Mutational analysis of a nanobody designed against a betaproteobacterial protein

The target is a gamma-butyrobetaine hydroxylase-like N-terminal domain-containing protein from Betaproteobacteria.

Target sequence: MSAAPGRSQASSHRSPQGEGTPVSADAVHPVDIVHHQASGQLDIGWSDGLQASMSSRDLRCACRCAACVKLRRDGLGPTPPATTRMTELHPVGEFGLQLCFDDGHDRGIYPWPYLRELSSTLASEA

Starting nanobody, numbered sequentially and not by an antibody scheme: EVQLVESGGGLVQAGGSLRLSCVASGIRDRIIRMAWYRQPPGNERDWVATIFLGSTEYADSVKGRFTVSRDNAKNTLYLQMNSLEPEDTATYYCWDQYHGIWGQGTLVTVSS

The predicted pose of the binder on its target:
Amino acid sequence: MSAAPGRSQASSHRSPQGEGTPVSADAVHPVDIVHHQASGQLDIGWSDGLQASMSSRDLRCACRCAACVKLRRDGLGPTPPATTRMTELHPVGEFGLQLCFDDGHDRGIYPWPYLRELSSTLASEA
Amino acid sequence: EVQLVESGGGLVQAGGSLRLSCVASGIRDRIIRMAWYRQPPGNERDWVATIFLGSTEYADSVKGRFTVSRDNAKNTLYLQMNSLEPEDTATYYCWDQYHGIWGQGTLVTVSS
Repeated sequence: MSAAPGRSQASSHRSPQGEGTPVSADAVHPVDIVHHQASGQLDIGWSDGLQASMSSRDLRCACRCAACVKLRRDGLGPTPPATTRMTELHPVGEFGLQLCFDDGHDRGIYPWPYLRELSSTLASEA
Repeated sequence: EVQLVESGGGLVQAGGSLRLSCVASGIRDRIIRMAWYRQPPGNERDWVATIFLGSTEYADSVKGRFTVSRDNAKNTLYLQMNSLEPEDTATYYCWDQYHGIWGQGTLVTVSS
């Protein structure tokens, strides 16, 4: 047994279609996900044609974990520097992604609907 | 370089209204989240209201009386304050999370 875990300069993960899906038609979902490790960009292609490229800094600022909510409530952050880099991303079931950052922050869970909201808003403000 | 400047504060009678503005100048990149805080005389700064990606959130003490909004074309954050009470007397500050900056504040005084 010798397999080392693969490391990729770009990570791809497609959102799986749910089993026992609702009767409803095609909710907008990701069809292509790429993490560009050198630049820190997360690219998501969406099923409706939207292409989004989001910086690690933007994603770190948007974290909705309890600690980040409290910091924002207190006006104390998070305010990561422009050099911020996402170091890892991990699927969380069919729910979304866990994003980990070079400041050691790894508690952020980003549901697909939230990533779609960020994609639309950040792209339109570029 | 990036600056936030609040305005619109002043003296108002209880039950009255004021609209505060926070103009963001020098911003060349994205604005994700902005918020209003207030500091009553001799007290700590308290969170008042937030706007984030079109969603709004309010402290319990101001729900139903205050409304936060944003005009993206003018890079301006607003706080509409209605039914003002003497307890709303404070210096009001805006905060931009993305740039980590505060305005210098605008004083609101509500008299009985």

All structures and effects described here are computational predictions, not measurements, and real binding may differ.

(1) The I31R+R33S+Q97N variant is predicted to be less able to bind than the starting design, which remains the current lead. Arg31 loses a faint contact with target Glu125, and Ser33 relieves a like-charge pairing with target Arg72 but gives up most of the packing there. Unlike glutamine, the shorter Asn97 reaches neither Arg72 nor the Cys61 backbone of the target. Lost packing may outweigh the electrostatic relief, although the mutations cannot be judged separately.

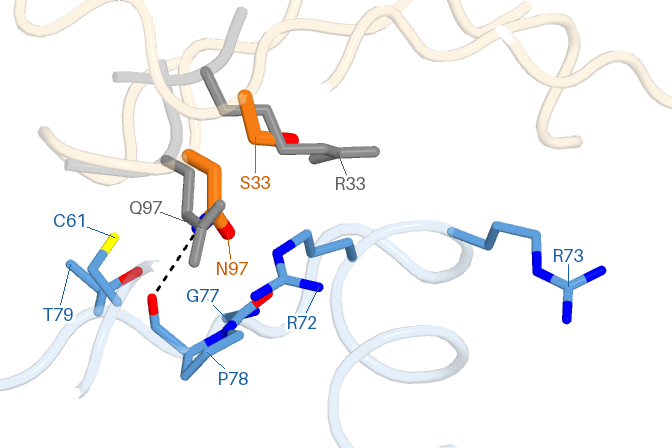
Q97N and R33S, with old side chains in gray, new ones in orange and target residues, including Cys61, Arg72 and Pro78, in blue. Only one of the repeated predictions is pictured each time, with dashes for its possible hydrogen bonds; a bond that most other predictions lack is treated as absent in the text.

(2) Modelled with the target, L53Y+W95K+H99G seems a far weaker binder and is discarded. In the current lead, binder Leu53 rests against a target helix at Glu117, Leu118 and Thr121, Trp95 covers target Arg72, Gly75 and Gly77, and His99 grazes target Thr79. The variant cannot be placed reliably, so its contacts are unknown, but exchanging tryptophan for a positive charge beside an arginine is one plausible cost.

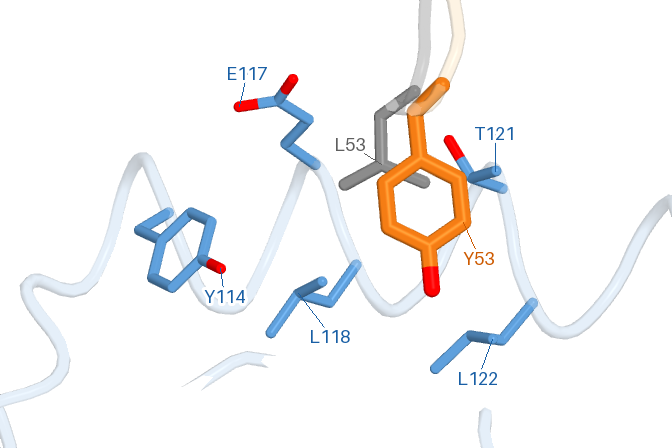
L53Y superimposed on the current lead's pose, beside target Glu117, Leu118 and Thr121.

(3) In the prediction, R30Y+Y98E+H99N appears to compromise binding severely, leaving no credible complex. It removes the salt bridge from binder Arg30 and the hydrogen bond from binder Tyr98, both made to target Asp58, and alters the peripheral His99. Glu98 would also bring a negative charge toward that aspartate, so repulsion may compound the loss.

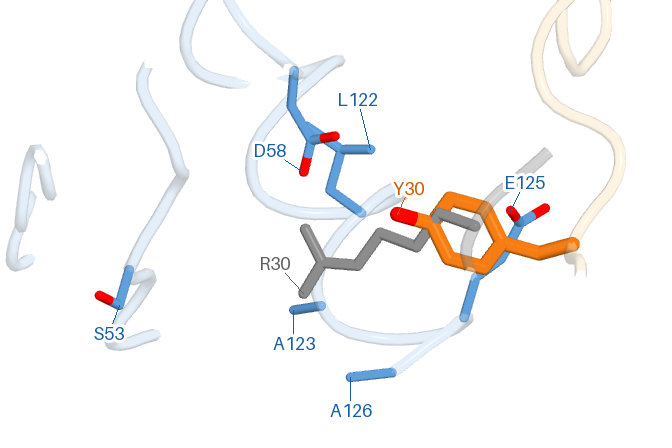
R30Y overlaid on the current lead's pose, near target Asp58, Leu122 and Glu125.

(4) Against the current lead, I32T+E57D+G100A ranks far lower for predicted binding and has no dependable pose. Binder Ile32 only skims target Asp58 and Leu122, Gly100 skims target Thr79, and the binder's Glu57 has no stable partner. These sparse contacts do not explain so large a loss.

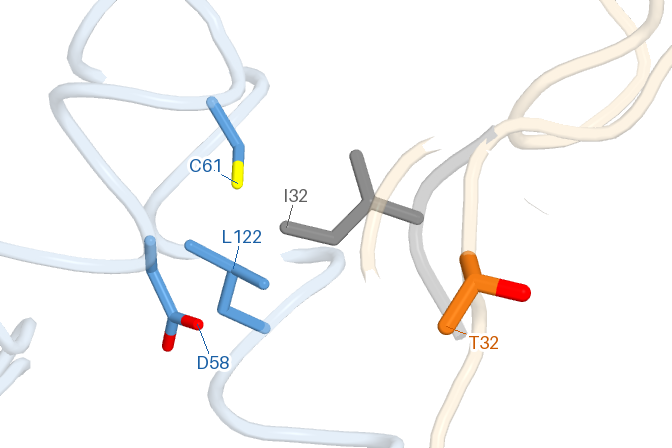
I32T placed on the current lead's pose, with target Asp58, Cys61 and Leu122.

(5) G100L alone is expected to leave the nanobody much less able to bind. The original glycine makes only glancing contact with target Thr79, yet with leucine no convincing complex forms. A bulky hydrophobic side chain may fit poorly here, or may distort the binder's CDR3 loop.

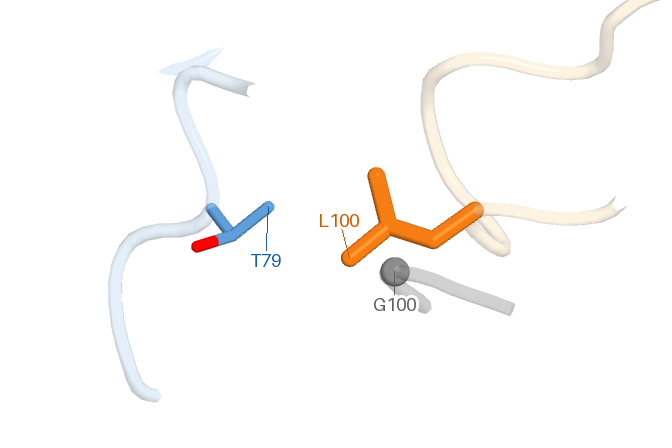
G100L beside target Thr79.

(6) The modelled Y98F variant is seemingly a much weaker binder, with no trustworthy placement on the target. Binder Tyr98 lies against target Arg57, Asp58 and Cys61 and hydrogen bonds to the aspartate. Since phenylalanine lacks only the hydroxyl, a ring in this charged setting probably depends on that polar group.

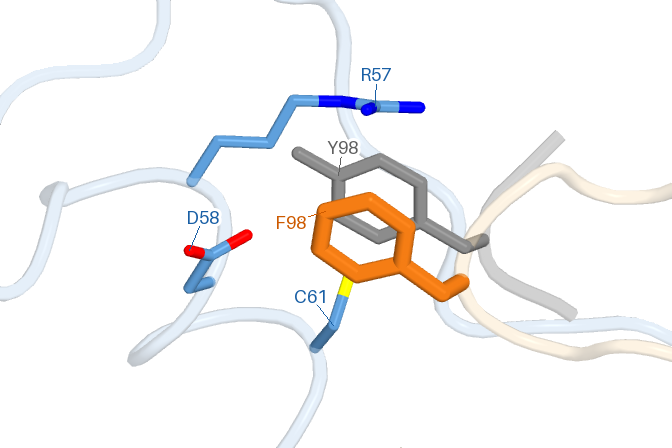
Y98F with target Arg57, Asp58 and Cys61.

(7) By computation, S55R+Y98N+G100N appears to boost binding, and it becomes the current lead. Arg55 forms a salt bridge with target Glu117, which serine scarcely reached. Asn98 trades the tyrosine's contacts for a hydrogen bond from its own backbone to target Arg57. Asn100 settles against target Thr79, although binder Gln97 loses its backbone bond there. The new charge pair may drive the gain, but it is not tested alone. In this combination, at least, binder positions 98 and 100 accept a small, neutral amide.

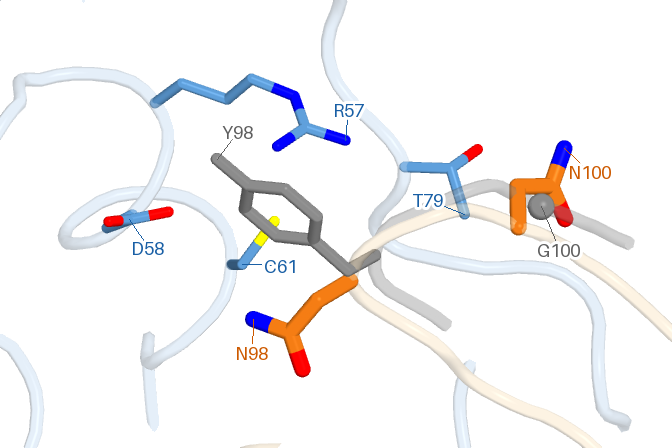
Y98N and G100N with target Arg57, Asp58, Cys61 and Thr79.

(8) Compared with the current lead, R33S+G54S+Q97N ranks higher for predicted binding and is carried forward. Ser33 touches target Arg72 without the former like-charge pairing, and Ser54 brushes target Glu117 and Thr121. Asn97 bonds to the target backbone at Leu76 and Gly77, in place of Cys61 and Pro78. The pose shifts, bringing binder Asp29 and Arg30 onto target Arg57 while binder Tyr37 loses contacts. R33S and Q97N also occur in variant 1, so their value seems to depend on the accompanying mutations.

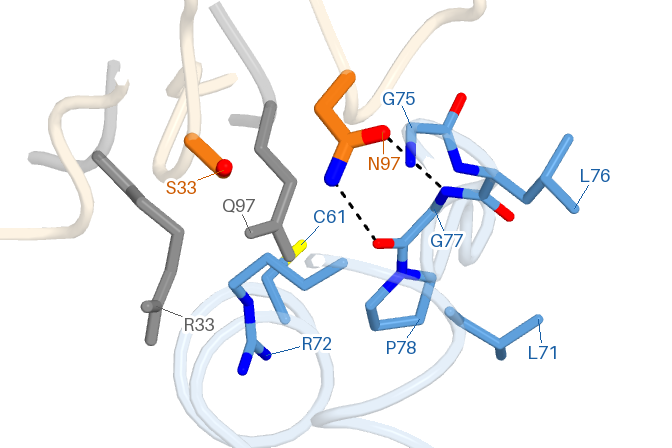
Q97N and R33S with target Cys61, Arg72 and the loop from Gly75 to Pro78.

(9) The D29S+R30K+L53P variant is predicted to be far less able to bind, and its position on the target is unresolved. In the current lead, binder Asp29 and Arg30 form salt bridges with target Arg57 and Asp58, respectively, while Leu53 nestles among target Tyr114, Leu118, Thr121 and Leu122. Serine removes a charge, lysine offers fewer hydrogen bonds than arginine, and proline constrains the CDR2 backbone. Any of these could contribute.

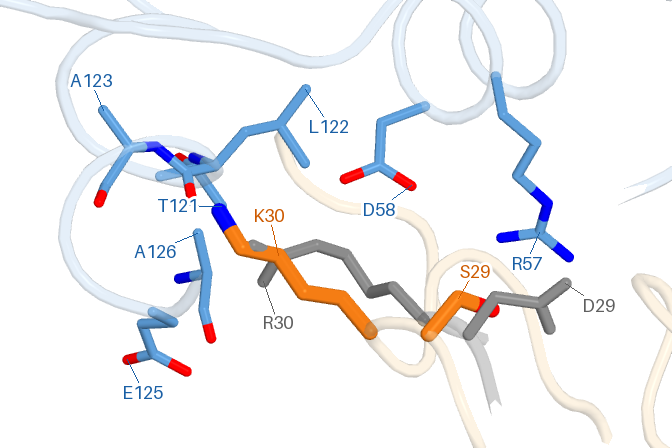
R30K and D29S superimposed on the current lead's pose, near target Arg57, Asp58, Leu122 and Glu125.

(10) Modelled in the complex, F52I seems a stronger binder and becomes the current lead. Ile52 keeps the phenylalanine's packing against target Arg64 and Arg72 but leaves target Ala62, which binder Ile32 now contacts. Binder Tyr37 gains hydrogen bonds to the target backbone at Arg72 and Gly75, while binder Asp29 and Arg30 withdraw from target Arg57 and Asp58. The smaller hydrophobic side chain plausibly lets its neighbours seat more closely.

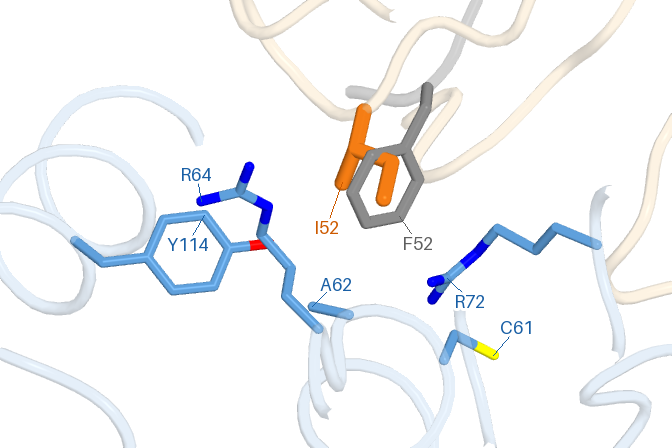
F52I with target Ala62, Arg64 and Arg72.

(11) According to the model, S54F+N98T+N100D greatly compromises binding and is not kept. Phe54 loses the serine's hydrogen bonds to target Glu117 and hardly reaches target Thr121. Thr98 retains the backbone bond to target Arg57, but not the asparagine's contacts with target Cys61 and Pro78. Although Asp100 packs against target Thr79, the salt bridge from binder Glu57 to target Arg73 disappears. The lost polar contacts are a likely cause, with no single mutation clearly responsible.

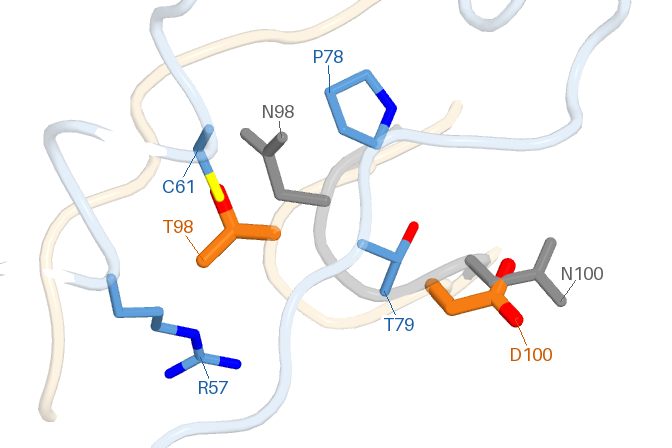
N98T and N100D with target Arg57, Cys61, Pro78 and Thr79.

(12) Set against the current lead, L53F+N97E+N98D ranks far lower for computed binding and yields no reliable structure. Phenylalanine adds bulk where binder Leu53 meets the target helix. The acidic residues replace Asn97, which contacts target Arg72 and Thr79, and Asn98, which bonds to the backbone of target Pro78. Nearby target arginines might seem to invite negative charge, but a carboxylate cannot donate hydrogen bonds as an amide does, which may matter more.

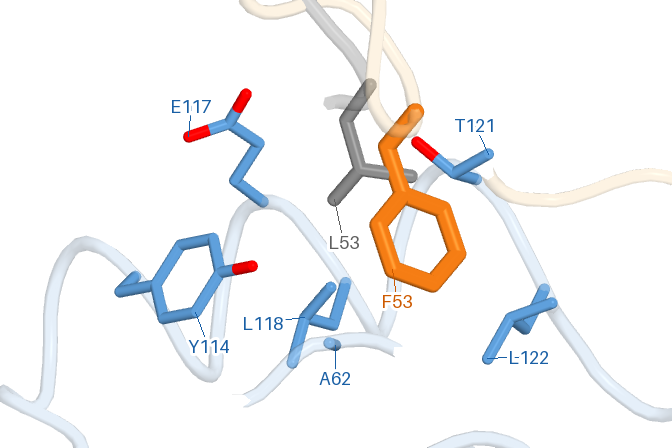
L53F with target Ala62, Tyr114, Leu118 and Leu122.

(13) The R30L+L53F+H99G variant is expected to bind much less well, and no clear binding mode emerges. Leu30 cannot preserve the salt bridge that binder Arg30 now makes with target Glu125, and Gly99 has no side chain to lay against target Arg57 as histidine does. L53F is shared with variant 12, which casts suspicion on it without isolating its effect.

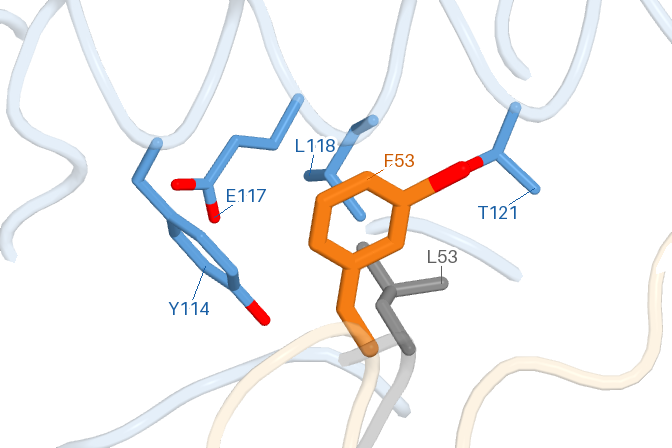
L53F with target Tyr114, Glu117, Leu118 and Thr121.

(14) As modelled, R30T+S33D+S54P is seemingly a far weaker binder, lacking a well-defined pose. Thr30 forfeits the charge pairing with target Glu125, and Pro54 has neither the hydroxyl nor the backbone NH with which serine can bond to target Glu117. Asp33 could in principle pair with target Arg72, the hydrogen-bond partner of binder Ser33, but any such benefit appears insufficient.

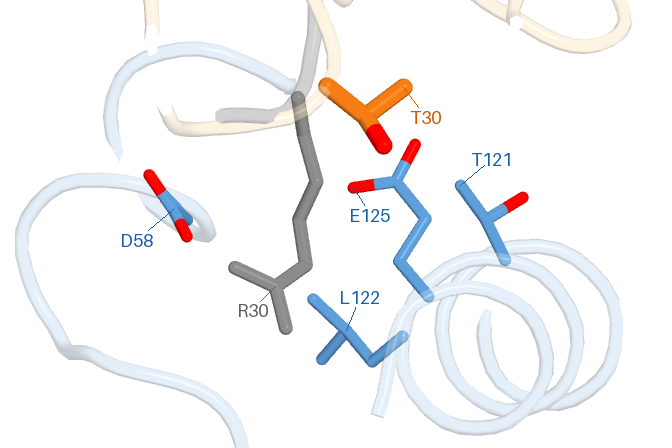
R30T overlaid on the current lead's pose, near target Asp58, Leu122 and Glu125.

(15) In the calculation, R30Y+L53R+N98S appears to impair binding sharply, and the complex cannot be modelled with confidence. The binder again loses its salt bridge to target Glu125, while Arg53 would put a charge against the largely nonpolar target Tyr114 and Leu118. Ser98 may be too short to reach the backbone of target Pro78. Their separate contributions are unknown.

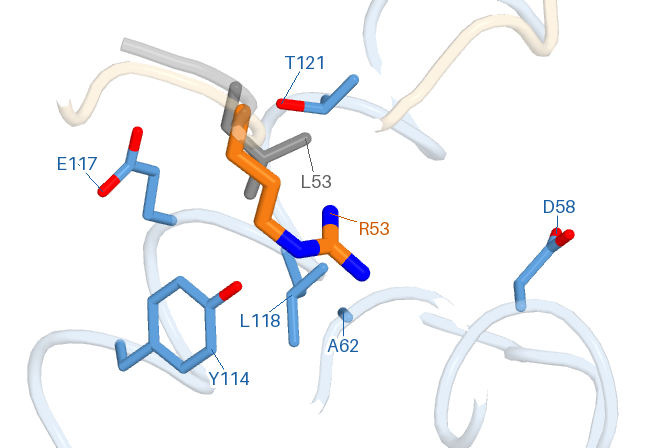
L53R placed on the current lead's pose, with target Tyr114, Glu117, Leu118 and Thr121.

(16) Relative to the current lead, D29S+L53M+N97F ranks far lower for predicted binding. Binder position 29 has no stable contact before or after, and Met53 touches the same helix residues as leucine. Phe97 lies against target Arg72, Gly77 and Thr79 but loses the backbone hydrogen bond to Thr79. Binder Ile32, Tyr37 and Arg55 also lose interactions with target Cys61, Gly75 and Tyr114, respectively. The ring may unsettle the fit, though these changes only partly explain the size of the drop.

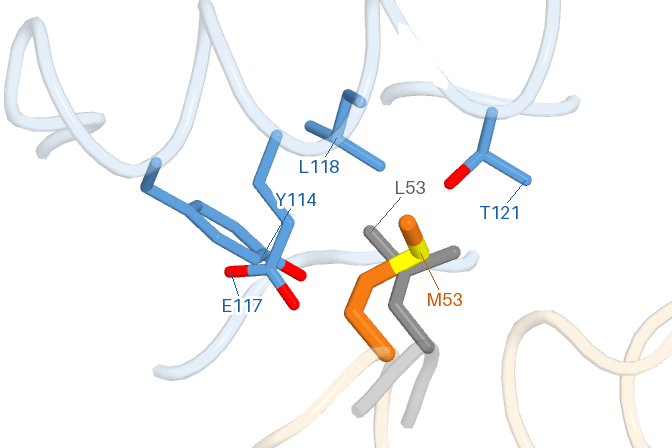
L53M with target Tyr114, Glu117, Leu118 and Thr121.

(17) L53Y alone is predicted to leave the nanobody less able to bind. Tyr53 keeps target Leu118 and Thr121 but exchanges Tyr114 and Glu117 for Leu122, further along the helix. The binder's CDR1 regains contact with target Arg57, but binder Asn98 loses its bond to that residue, and binder Glu57 its salt bridge to target Arg73. The larger side chain seems to disturb polar contacts well beyond its own site.

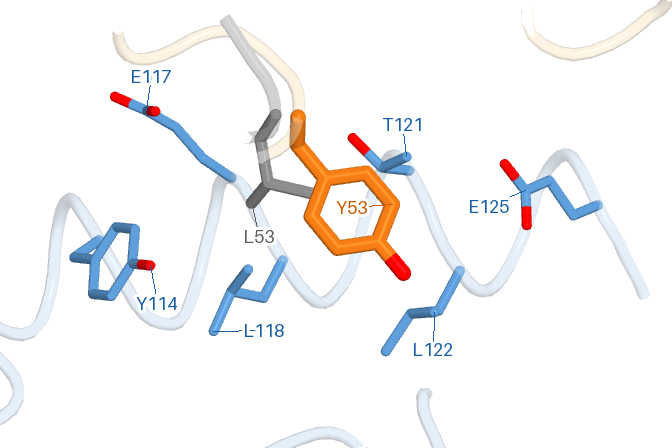
L53Y with target Tyr114, Glu117, Leu118, Thr121 and Leu122.

(18) Modelled with the target, I32L seems a weaker binder, and the current lead stands. Binder Ile32 fits against target Asp58, Cys61 and Ala62, whereas leucine contacts target Asp58 and Leu118. Despite some new packing elsewhere, binder Asn98 loses its bond to the backbone of target Pro78. Because the side chains are isomers, the difference probably lies in where they branch.

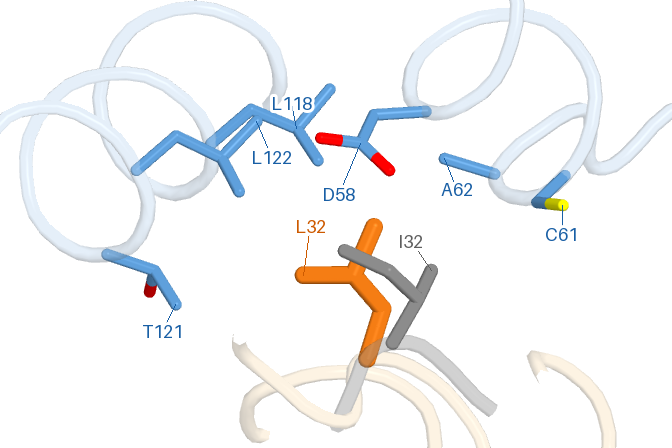
I32L with target Asp58, Cys61, Ala62 and Leu118.

The best design overall is variant 10, which carries R33S+F52I+G54S+S55R+Q97N+Y98N+G100N. Its predicted binding is far better than that of the starting nanobody, although confidence in its modelled interface is only moderate.

Final sequence: EVQLVESGGGLVQAGGSLRLSCVASGIRDRIISMAWYRQPPGNERDWVATIILSRTEYADSVKGRFTVSRDNAKNTLYLQMNSLEPEDTATYYCWDNNHNIWGQGTLVTVSS

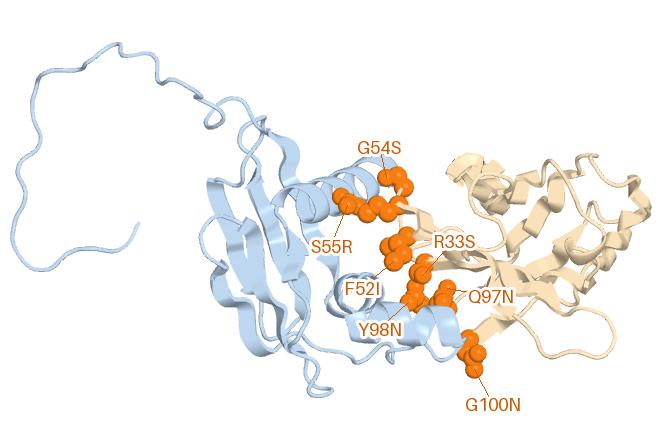
The final complex, with the target in pale blue, the binder in pale orange and side chains that differ from the start as orange spheres.

For this target, the predictions favor a binder with medium-sized aliphatic side chains at its packing positions: Ile32 against target Cys61 and Ala62, Ile52 against target Arg64 and Arg72, and Leu53 against the helix bearing target Tyr114 and Leu118. Each preference is supported by a single mutation. Complementary charges accompany them, with binder Arg30, Arg55 and Glu57 pairing with target Glu125, Glu117 and Arg73, respectively. The framework adds aromatic contacts, with binder Tyr37 and Trp47 joining Trp95 of CDR3 along the target stretch from Arg72 to Leu76.

Elsewhere the predictions favor small, neutral, polar residues: Ser33 at target Arg72, Ser54 at target Glu117, and Asn97 and Asn98 along the target loop at Pro78 and Thr79. These preferences, like those for the charges, rest on combined mutations and are less certain. The models most directly disfavor leucine at binder position 32, phenylalanine at 52, tyrosine at 53 and, in the starting background, phenylalanine at 98 or leucine at 100. More tentatively, they argue against replacing binder Arg30 or adding acidic residues to CDR3.